User: The target is a SnoaL-like domain-containing protein: MPGLDIREIVRAANDRWNAAFNSGDAAAVAALYTSDGTVLPPDHAVVKGTAAIADFWAGFISAGVKDHDIELLDAQDGGDMAYSSGKWWATGLGEDGKALRFEGTIVTIFRRQPDGSWKTCLHTWN
The starting antibody Fv, with heavy (HC) and light (LC) chains each numbered sequentially, is: VH: EVQLVQSGAEVKKPGESLKISCKGSGYTFTKYFIGWVRQMPGKGLEWMGDISPKFGVTYYSEKFKVQVTISADKSISTAYLQWSSLKASDTAMYYCARNHLLRGSKFDYWGQGTLVTVSS VL: DIVMTQTPLSLSVTPGQPASISCRSSQSLVPFWGFNTLHWYLQKPGQSPQLLIYEISKRYEGVPDRFSGSGSGTDFTLKISRVEAEDVGVYYCMQHSLFSGTFGQGTKVEIK

The predicted pose of the binder on its target:
Amino acid sequence: MPGLDIREIVRAANDRWNAAFNSGDAAAVAALYTSDGTVLPPDHAVVKGTAAIADFWAGFISAGVKDHDIELLDAQDGGDMAYSSGKWWATGLGEDGKALRFEGTIVTIFRRQPDGSWKTCLHTWN
Amino acid sequence: EVQLVQSGAEVKKPGESLKISCKGSGYTFTKYFIGWVRQMPGKGLEWMGDISPKFGVTYYSEKFKVQVTISADKSISTAYLQWSSLKASDTAMYYCARNHLLRGSKFDYWGQGTLVTVSS
Amino acid sequence: DIVMTQTPLSLSVTPGQPASISCRSSQSLVPFWGFNTLHWYLQKPGQSPQLLIYEISKRYEGVPDRFSGSGSGTDFTLKISRVEAEDVGVYYCMQHSLFSGTFGQGTKVEIK
């Protein structure tokens, strides 16, 4: 199998994350992070470890956030680690039943696992 | 019509356990969080924590995270606040309120309150 | 933990006169997923609290336009342009996000 370039690896990782989140499965989202993974949301919280990350994303899934997607802007290969930047968006349910749109920019750092898979170790957005 | 109906007043002794309830109706229960707020006699409001009924995940105030258990049974649209061993200092009014996380975590609907009195 | 400090703690107002309540946070309130986290509640005597102002300045459904909120960063203000008898009660500011929630001490508003 020819070596995949890092953009294809990151795109596949983003697709898995989007699929897990949009299916409403917080545990599946958390499984995409390393055991010491860190999420840094814009409200200055620090969410560390897969149990806390599952609880964190469960809150947003429970509130009706859906249709999450990422446009990949850049991806850089650092060997056993990689980073990427992108634009993200999602929708949610407003008080009057109208859709709310959320959007921003995202940075994700991935670590290659011993089995060759890639997991998120640091995730932040605005 | 959105309603949050809480269980009735309780008179307890120190050391007893207690579980009070908050039943939501008139909306899809699992689409909103339920928060618990304490008001000690003559005092202000204190946030205790919020729960996501969909996942049963609770977000506690640091002050209360080891003092109470917040839970929910989504099959009957009910949230709970529970003590394993009550103290006299737990005497207070307890409110539940509905929280819409994505619009700044505001409490838009409130229960009528449950008065808990703990005395010997 | 974010501390919310209200001033004054008590306010006696002649009917028809303005009132102003200040709320300060111990640290800047960062919007949560684009939404401001500062809200105001009113607890009338013998009643459950009710939402008054959300996201700093937005009036909740049915709240009269004599109520207004403003502020940013660490400093927030609730104003009542003309206090009426039905406005009596305790006003609370609150910061509230996914992992955090803190009420101010409350401001008791009375009619003189």

Advisor: All structures and binding effects here are computed, not measured.

User: Is the first replacement, LC F32R, likely to harm binding?

Advisor: Yes, it is predicted to be harmful. LC Phe32, in CDR-L1, rests against target Asp43 and Phe60. The arginine variant has no reliable modelled placement, so its contacts are unknown. Possibly target Phe60 needs a nonpolar neighbour.

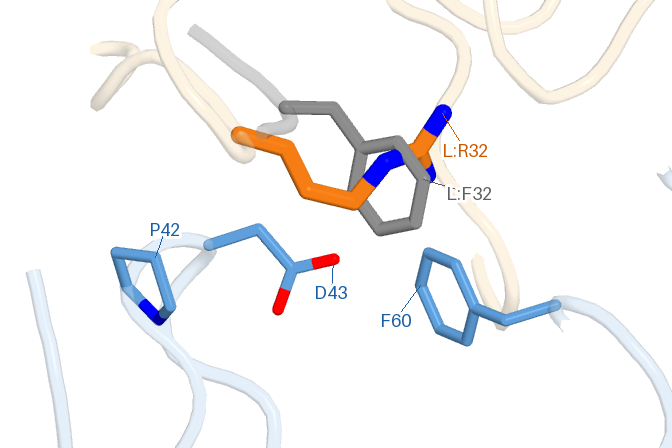
LC F32R near target Pro42, Asp43 and Phe60, with the old side chain gray, the new one orange and the target residues blue. These views use one predicted model apiece and draw its polar contacts as dashes; some don't hold up in repeat predictions, and the text doesn't count them.

User: After LC V30T, does the binder attach better?

Advisor: No, it is expected to attach about as before. LC Val30 in CDR-L1 lies against target loop residues Pro42 and His44, which threonine only grazes. Their similar shapes may explain the tolerance. The starting design remains the incumbent.

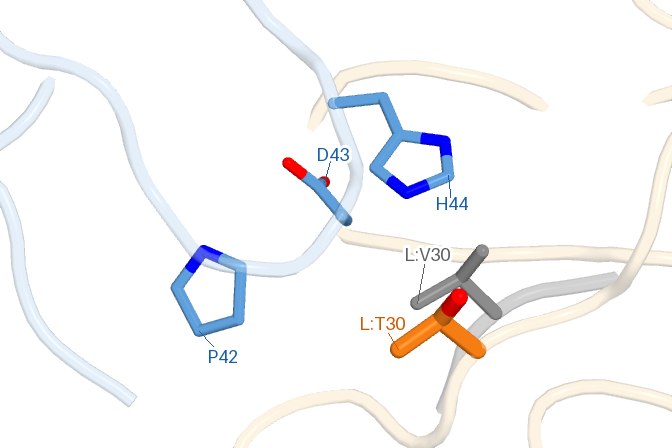
LC V30T beside target Pro42, Asp43 and His44.

User: Rate LC F32W for its effect on binding.

Advisor: Neutral, by prediction, so it is not kept. Tryptophan retains target Phe60 but gives up Asp43. LC Tyr54 gains a hydrogen bond to target Glu95, HC Leu102 trades target Val65 for Leu93, and HC Lys54 leaves target Ser62. These shifts may cancel out.

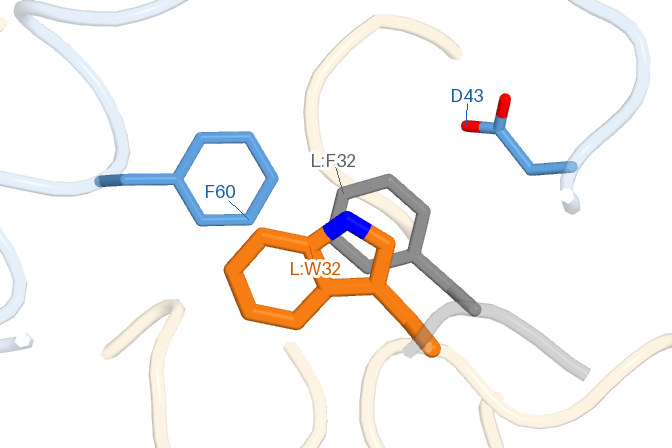
LC F32W beside target Asp43 and Phe60.

User: What happens to binding with LC F35Y?

Advisor: Predicted binding stays put, as does the incumbent. Either ring at this CDR-L1 position covers target strand residues Leu100 and Phe102, and the added hydroxyl makes no hydrogen bond to the target. Elsewhere, HC Leu102 exchanges target Val65 and Phe102 for Leu93.

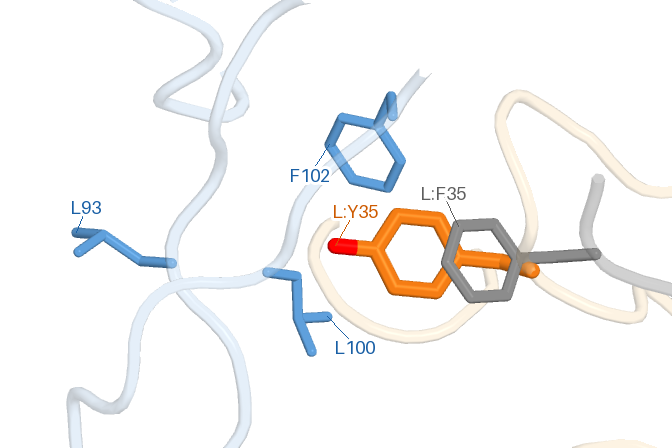
LC F35Y with target Leu93, Leu100 and Phe102.

User: Would HC L101R/K106R outcompete the incumbent?

Advisor: No, it is predicted to lose. In CDR-H3, HC Leu101 contacts target Ala63 and HC Lys106 forms a salt bridge with target Glu95. The variant cannot be placed with confidence, and neither arginine can be blamed individually.

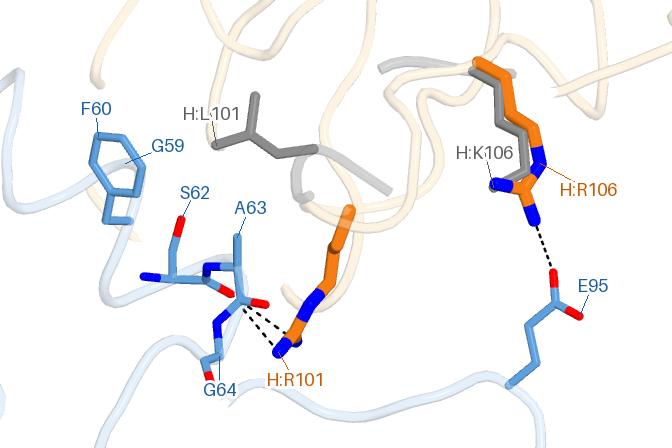
HC L101R/K106R with target Phe60, Ser62, Ala63 and Glu95.

User: Is HC V57L an upgrade?

Advisor: No, it is a predicted downgrade. HC Val57 in CDR-H2 sits against Asp55 on a target helix. The longer leucine may crowd that spot, though there is no dependable structure to confirm it.

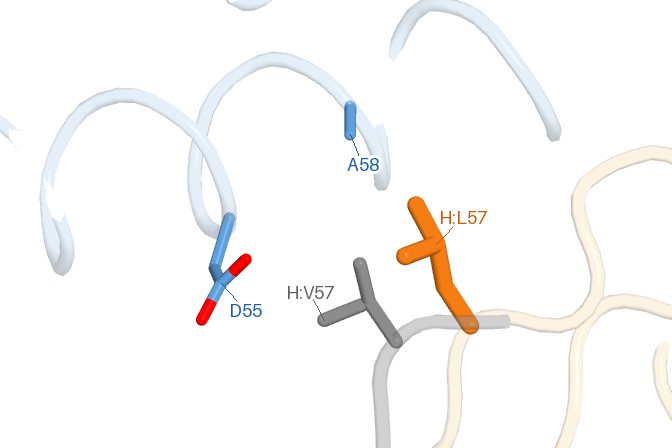
HC V57L beside target Asp55 and Ala58.

User: Is HC K31S/LC W33L likely to harm binding?

Advisor: No, a large benefit is predicted, and this variant becomes the incumbent. In CDR-L1, LC Trp33 contacts target Phe60, Val65 and Trp88, whereas leucine settles against Phe60 and Phe102. In CDR-H1, HC Lys31 only brushes target Ser62 and Leu93, and serine just Ser62. HC His100 also comes to rest on target Ala63, hydrogen bonding to its backbone. Leucine may fit the hydrophobic patch better and let CDR-H3 seat itself, but the trial isolates neither replacement.

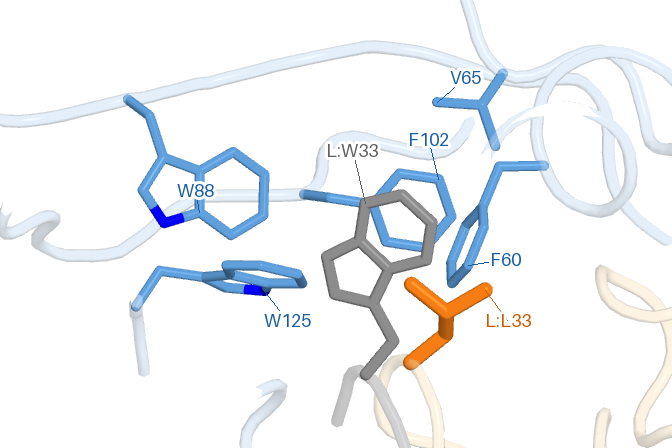
LC W33L among target Phe60, Val65, Trp88, Phe102 and Trp125.

User: Does the binder attach better after HC F55W/R103T?

Advisor: No, it is expected to attach far less well. In CDR-H2, tryptophan keeps the contacts of HC Phe55 with target Ala58, Ile61 and Ser62, adding a hydrogen bond to the Ala58 backbone. In CDR-H3, HC Arg103 lies along target Gly94 and Glu95, whereas threonine hydrogen bonds to Glu95. However, HC His100 leaves target Ala63, and HC Asp108 approaches target Glu95. Lost packing and repulsion between the acids may outweigh the new bonds.

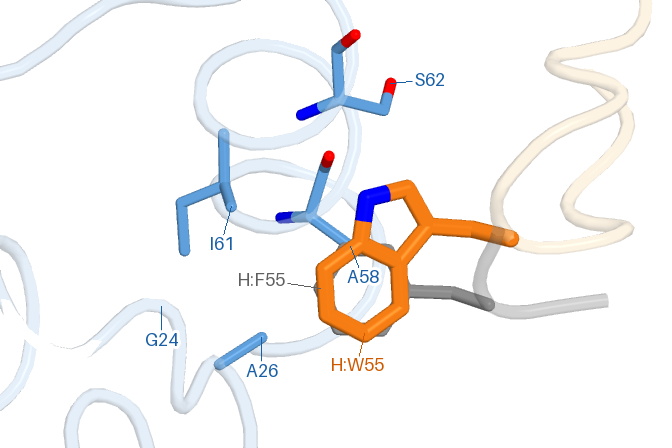
HC F55W near target Ala58, Ile61 and Ser62.

User: How does HC S31G/LC V30S rate?

Advisor: Very harmful, according to the prediction. Both positions only skim the target before and after, HC 31 at target Ser62 and LC 30 around target Pro42 and His44, so their own contacts explain little. HC His100 loses its hold on target Ala63, perhaps because the smaller residues loosen the binding loops.

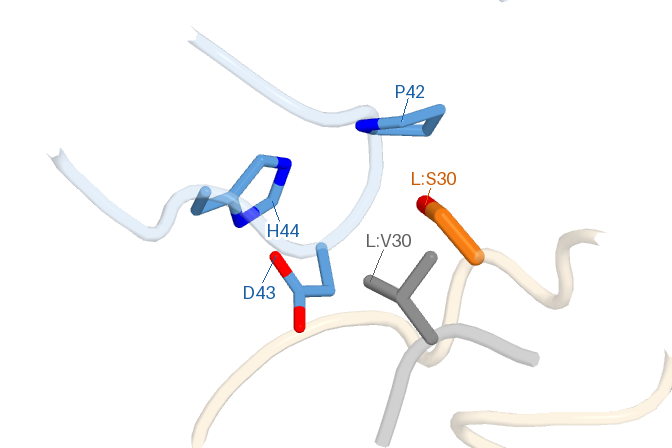
LC V30S beside target Pro42, Asp43 and His44.

User: What happens to binding in the HC F55M variant?

Advisor: Computed binding goes up, making this the incumbent. Like phenylalanine, methionine lies on target Ala58, Ile61 and Ser62. HC Arg103 gains a hydrogen bond to the target Gly94 backbone, and LC Val30 closes on target Asp43. A flexible nonpolar chain may follow the helix surface better than a rigid ring.

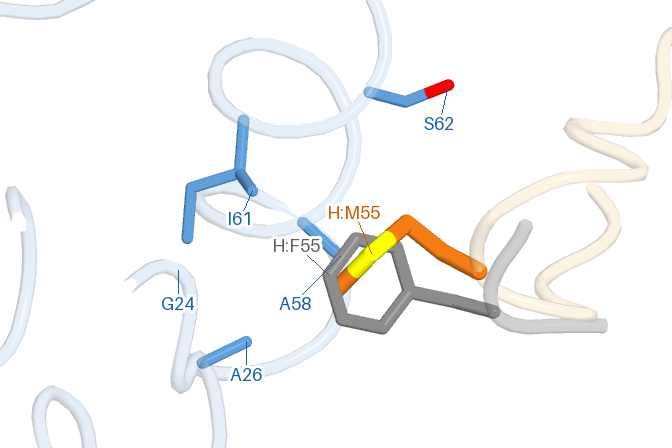
HC F55M near target Ala58, Ile61 and Ser62.

User: Would HC M55K/LC L33F outcompete that incumbent?

Advisor: No, it is predicted to lose by a wide margin. HC Met55 covers the target helix and LC Leu33 meets target Phe60 and Phe102, but no trustworthy arrangement emerges for their replacements. Added charge at the first site, added bulk at the second, or both could be responsible.

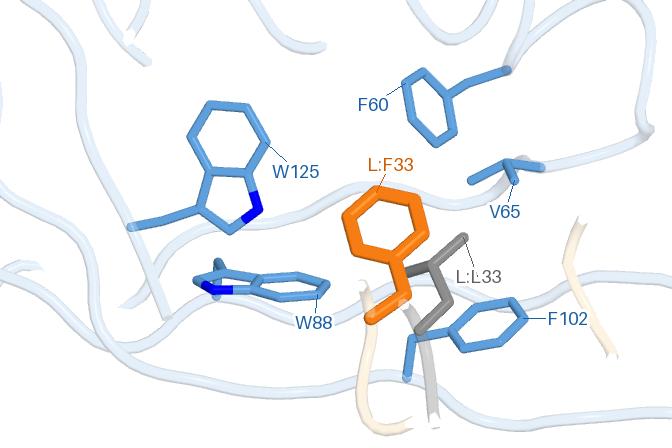
LC L33F among target Phe60, Val65, Trp88 and Phe102.

User: Is LC L33V/F99T an upgrade?

Advisor: No, it is modelled as a large downgrade. Valine still reaches target Phe60 and Phe102, and threonine in CDR-L3 grazes target Phe56 just as LC Phe99 does. The losses appear elsewhere: HC His100 stops pressing on target Ala63, and HC Arg103 releases target Gly94. Shrinking these side chains may shift how the antibody sits.

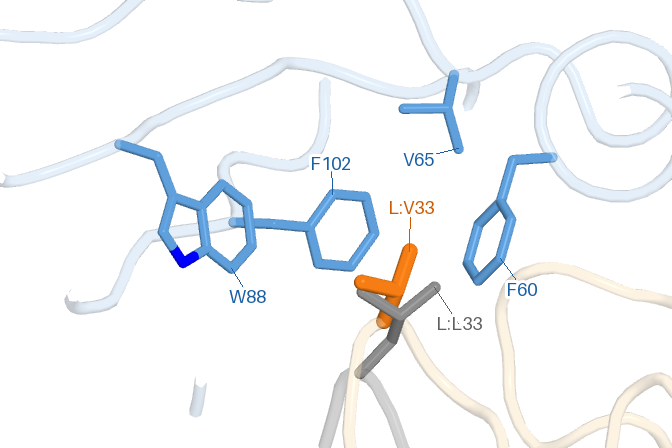
LC L33V among target Phe60, Val65, Trp88 and Phe102.

User: Is HC K106Y likely to be harmful?

Advisor: Yes, the predicted harm is large. HC Lys106 pairs with target Glu95, while the uncharged tyrosine finds no stable contact. HC Arg103 takes over the salt bridge, but HC Lys54 and Met55 lose target Ser62, and HC His100 loses its packing with target Ala63. The substitute pairing apparently cannot hold the interface in the same position.

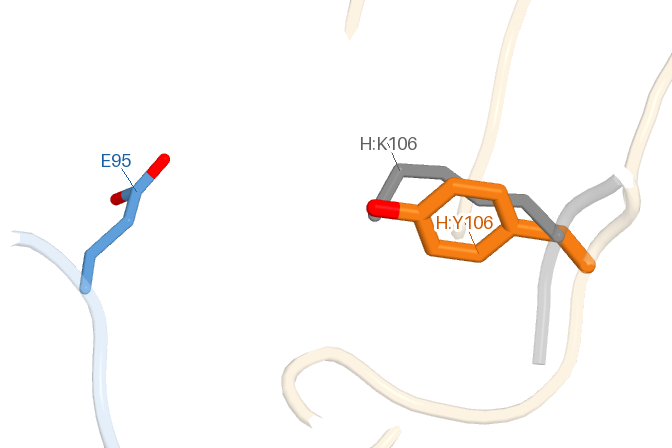
HC K106Y beside target Glu95.

User: After HC K106R/LC F32W, does the binder attach better?

Advisor: No, its computed attachment is far weaker. Arginine keeps the salt bridge to target Glu95, and tryptophan keeps target Asp43 and Phe60. Yet HC Lys54 and His100 lose their packing, and HC Arg103 its bond to target Gly94. LC F32W alone looks neutral in the starting design, which casts suspicion on the arginine, although the background differs here.

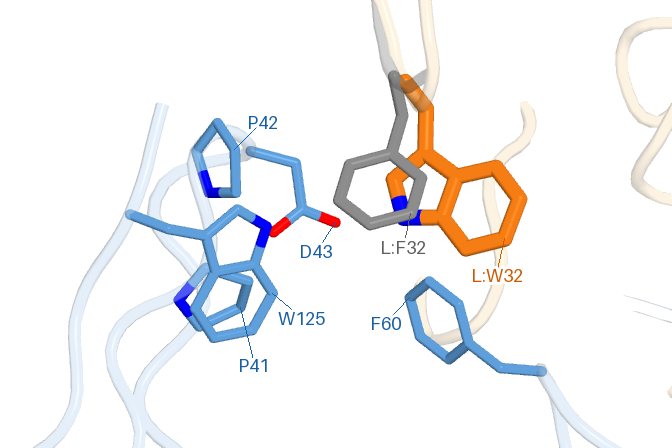
LC F32W with target Pro42, Asp43, Phe60 and Trp125.

User: Rate HC K106H/LC F32Y.

Advisor: Strongly harmful, as modelled. Histidine, shorter than lysine and mostly uncharged, loses the salt bridge to target Glu95, which passes to HC Arg103. Tyrosine leaves target Asp43 and scarcely reaches Phe60. HC His100 again loses its packing with target Ala63. Either replacement could contribute.

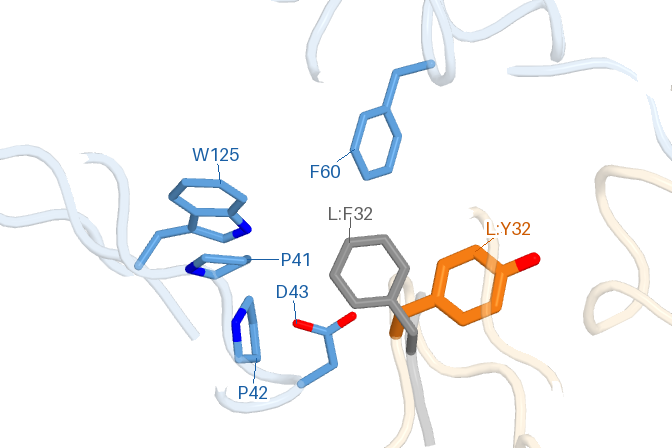
LC F32Y with target Pro42, Asp43, Phe60 and Trp125.

User: Which design is best overall?

Advisor: The one carrying HC K31S/F55M and LC W33L, predicted to bind far better than the start: VH: EVQLVQSGAEVKKPGESLKISCKGSGYTFTSYFIGWVRQMPGKGLEWMGDISPKMGVTYYSEKFKVQVTISADKSISTAYLQWSSLKASDTAMYYCARNHLLRGSKFDYWGQGTLVTVSS VL: DIVMTQTPLSLSVTPGQPASISCRSSQSLVPFLGFNTLHWYLQKPGQSPQLLIYEISKRYEGVPDRFSGSGSGTDFTLKISRVEAEDVGVYYCMQHSLFSGTFGQGTKVEIK

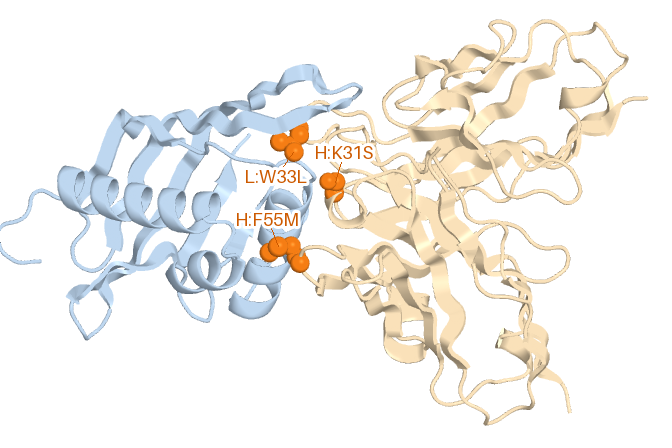
The final complex, with the target pale blue, the binder pale orange and side chains that differ from the start as orange spheres.

User: What does this target want from a binder?

Advisor: The predictions favor nonpolar cover for target Phe60 and Phe102, with aromatic rings at LC 32 and 35 and leucines at LC 33, LC 98 and HC 102. Along the target helix, they favor flexible methionine at HC 55 and compact valine at HC 57, beside hydrogen bonds from the unvaried HC Ser52 and Tyr59. At target Gly94 and Glu95, they favor a backbone hydrogen bond from HC Arg103 and a salt bridge from HC Lys106.

They disfavor arginine at LC 32, leucine at HC 57 and tyrosine at HC 106. Paired replacements suggest, less firmly, avoiding charge or extra bulk at HC 55 and anything larger or smaller than leucine at LC 33. They also favor keeping HC His100 against target Ala63, since that packing disappears in every large setback with a reliable modelled structure.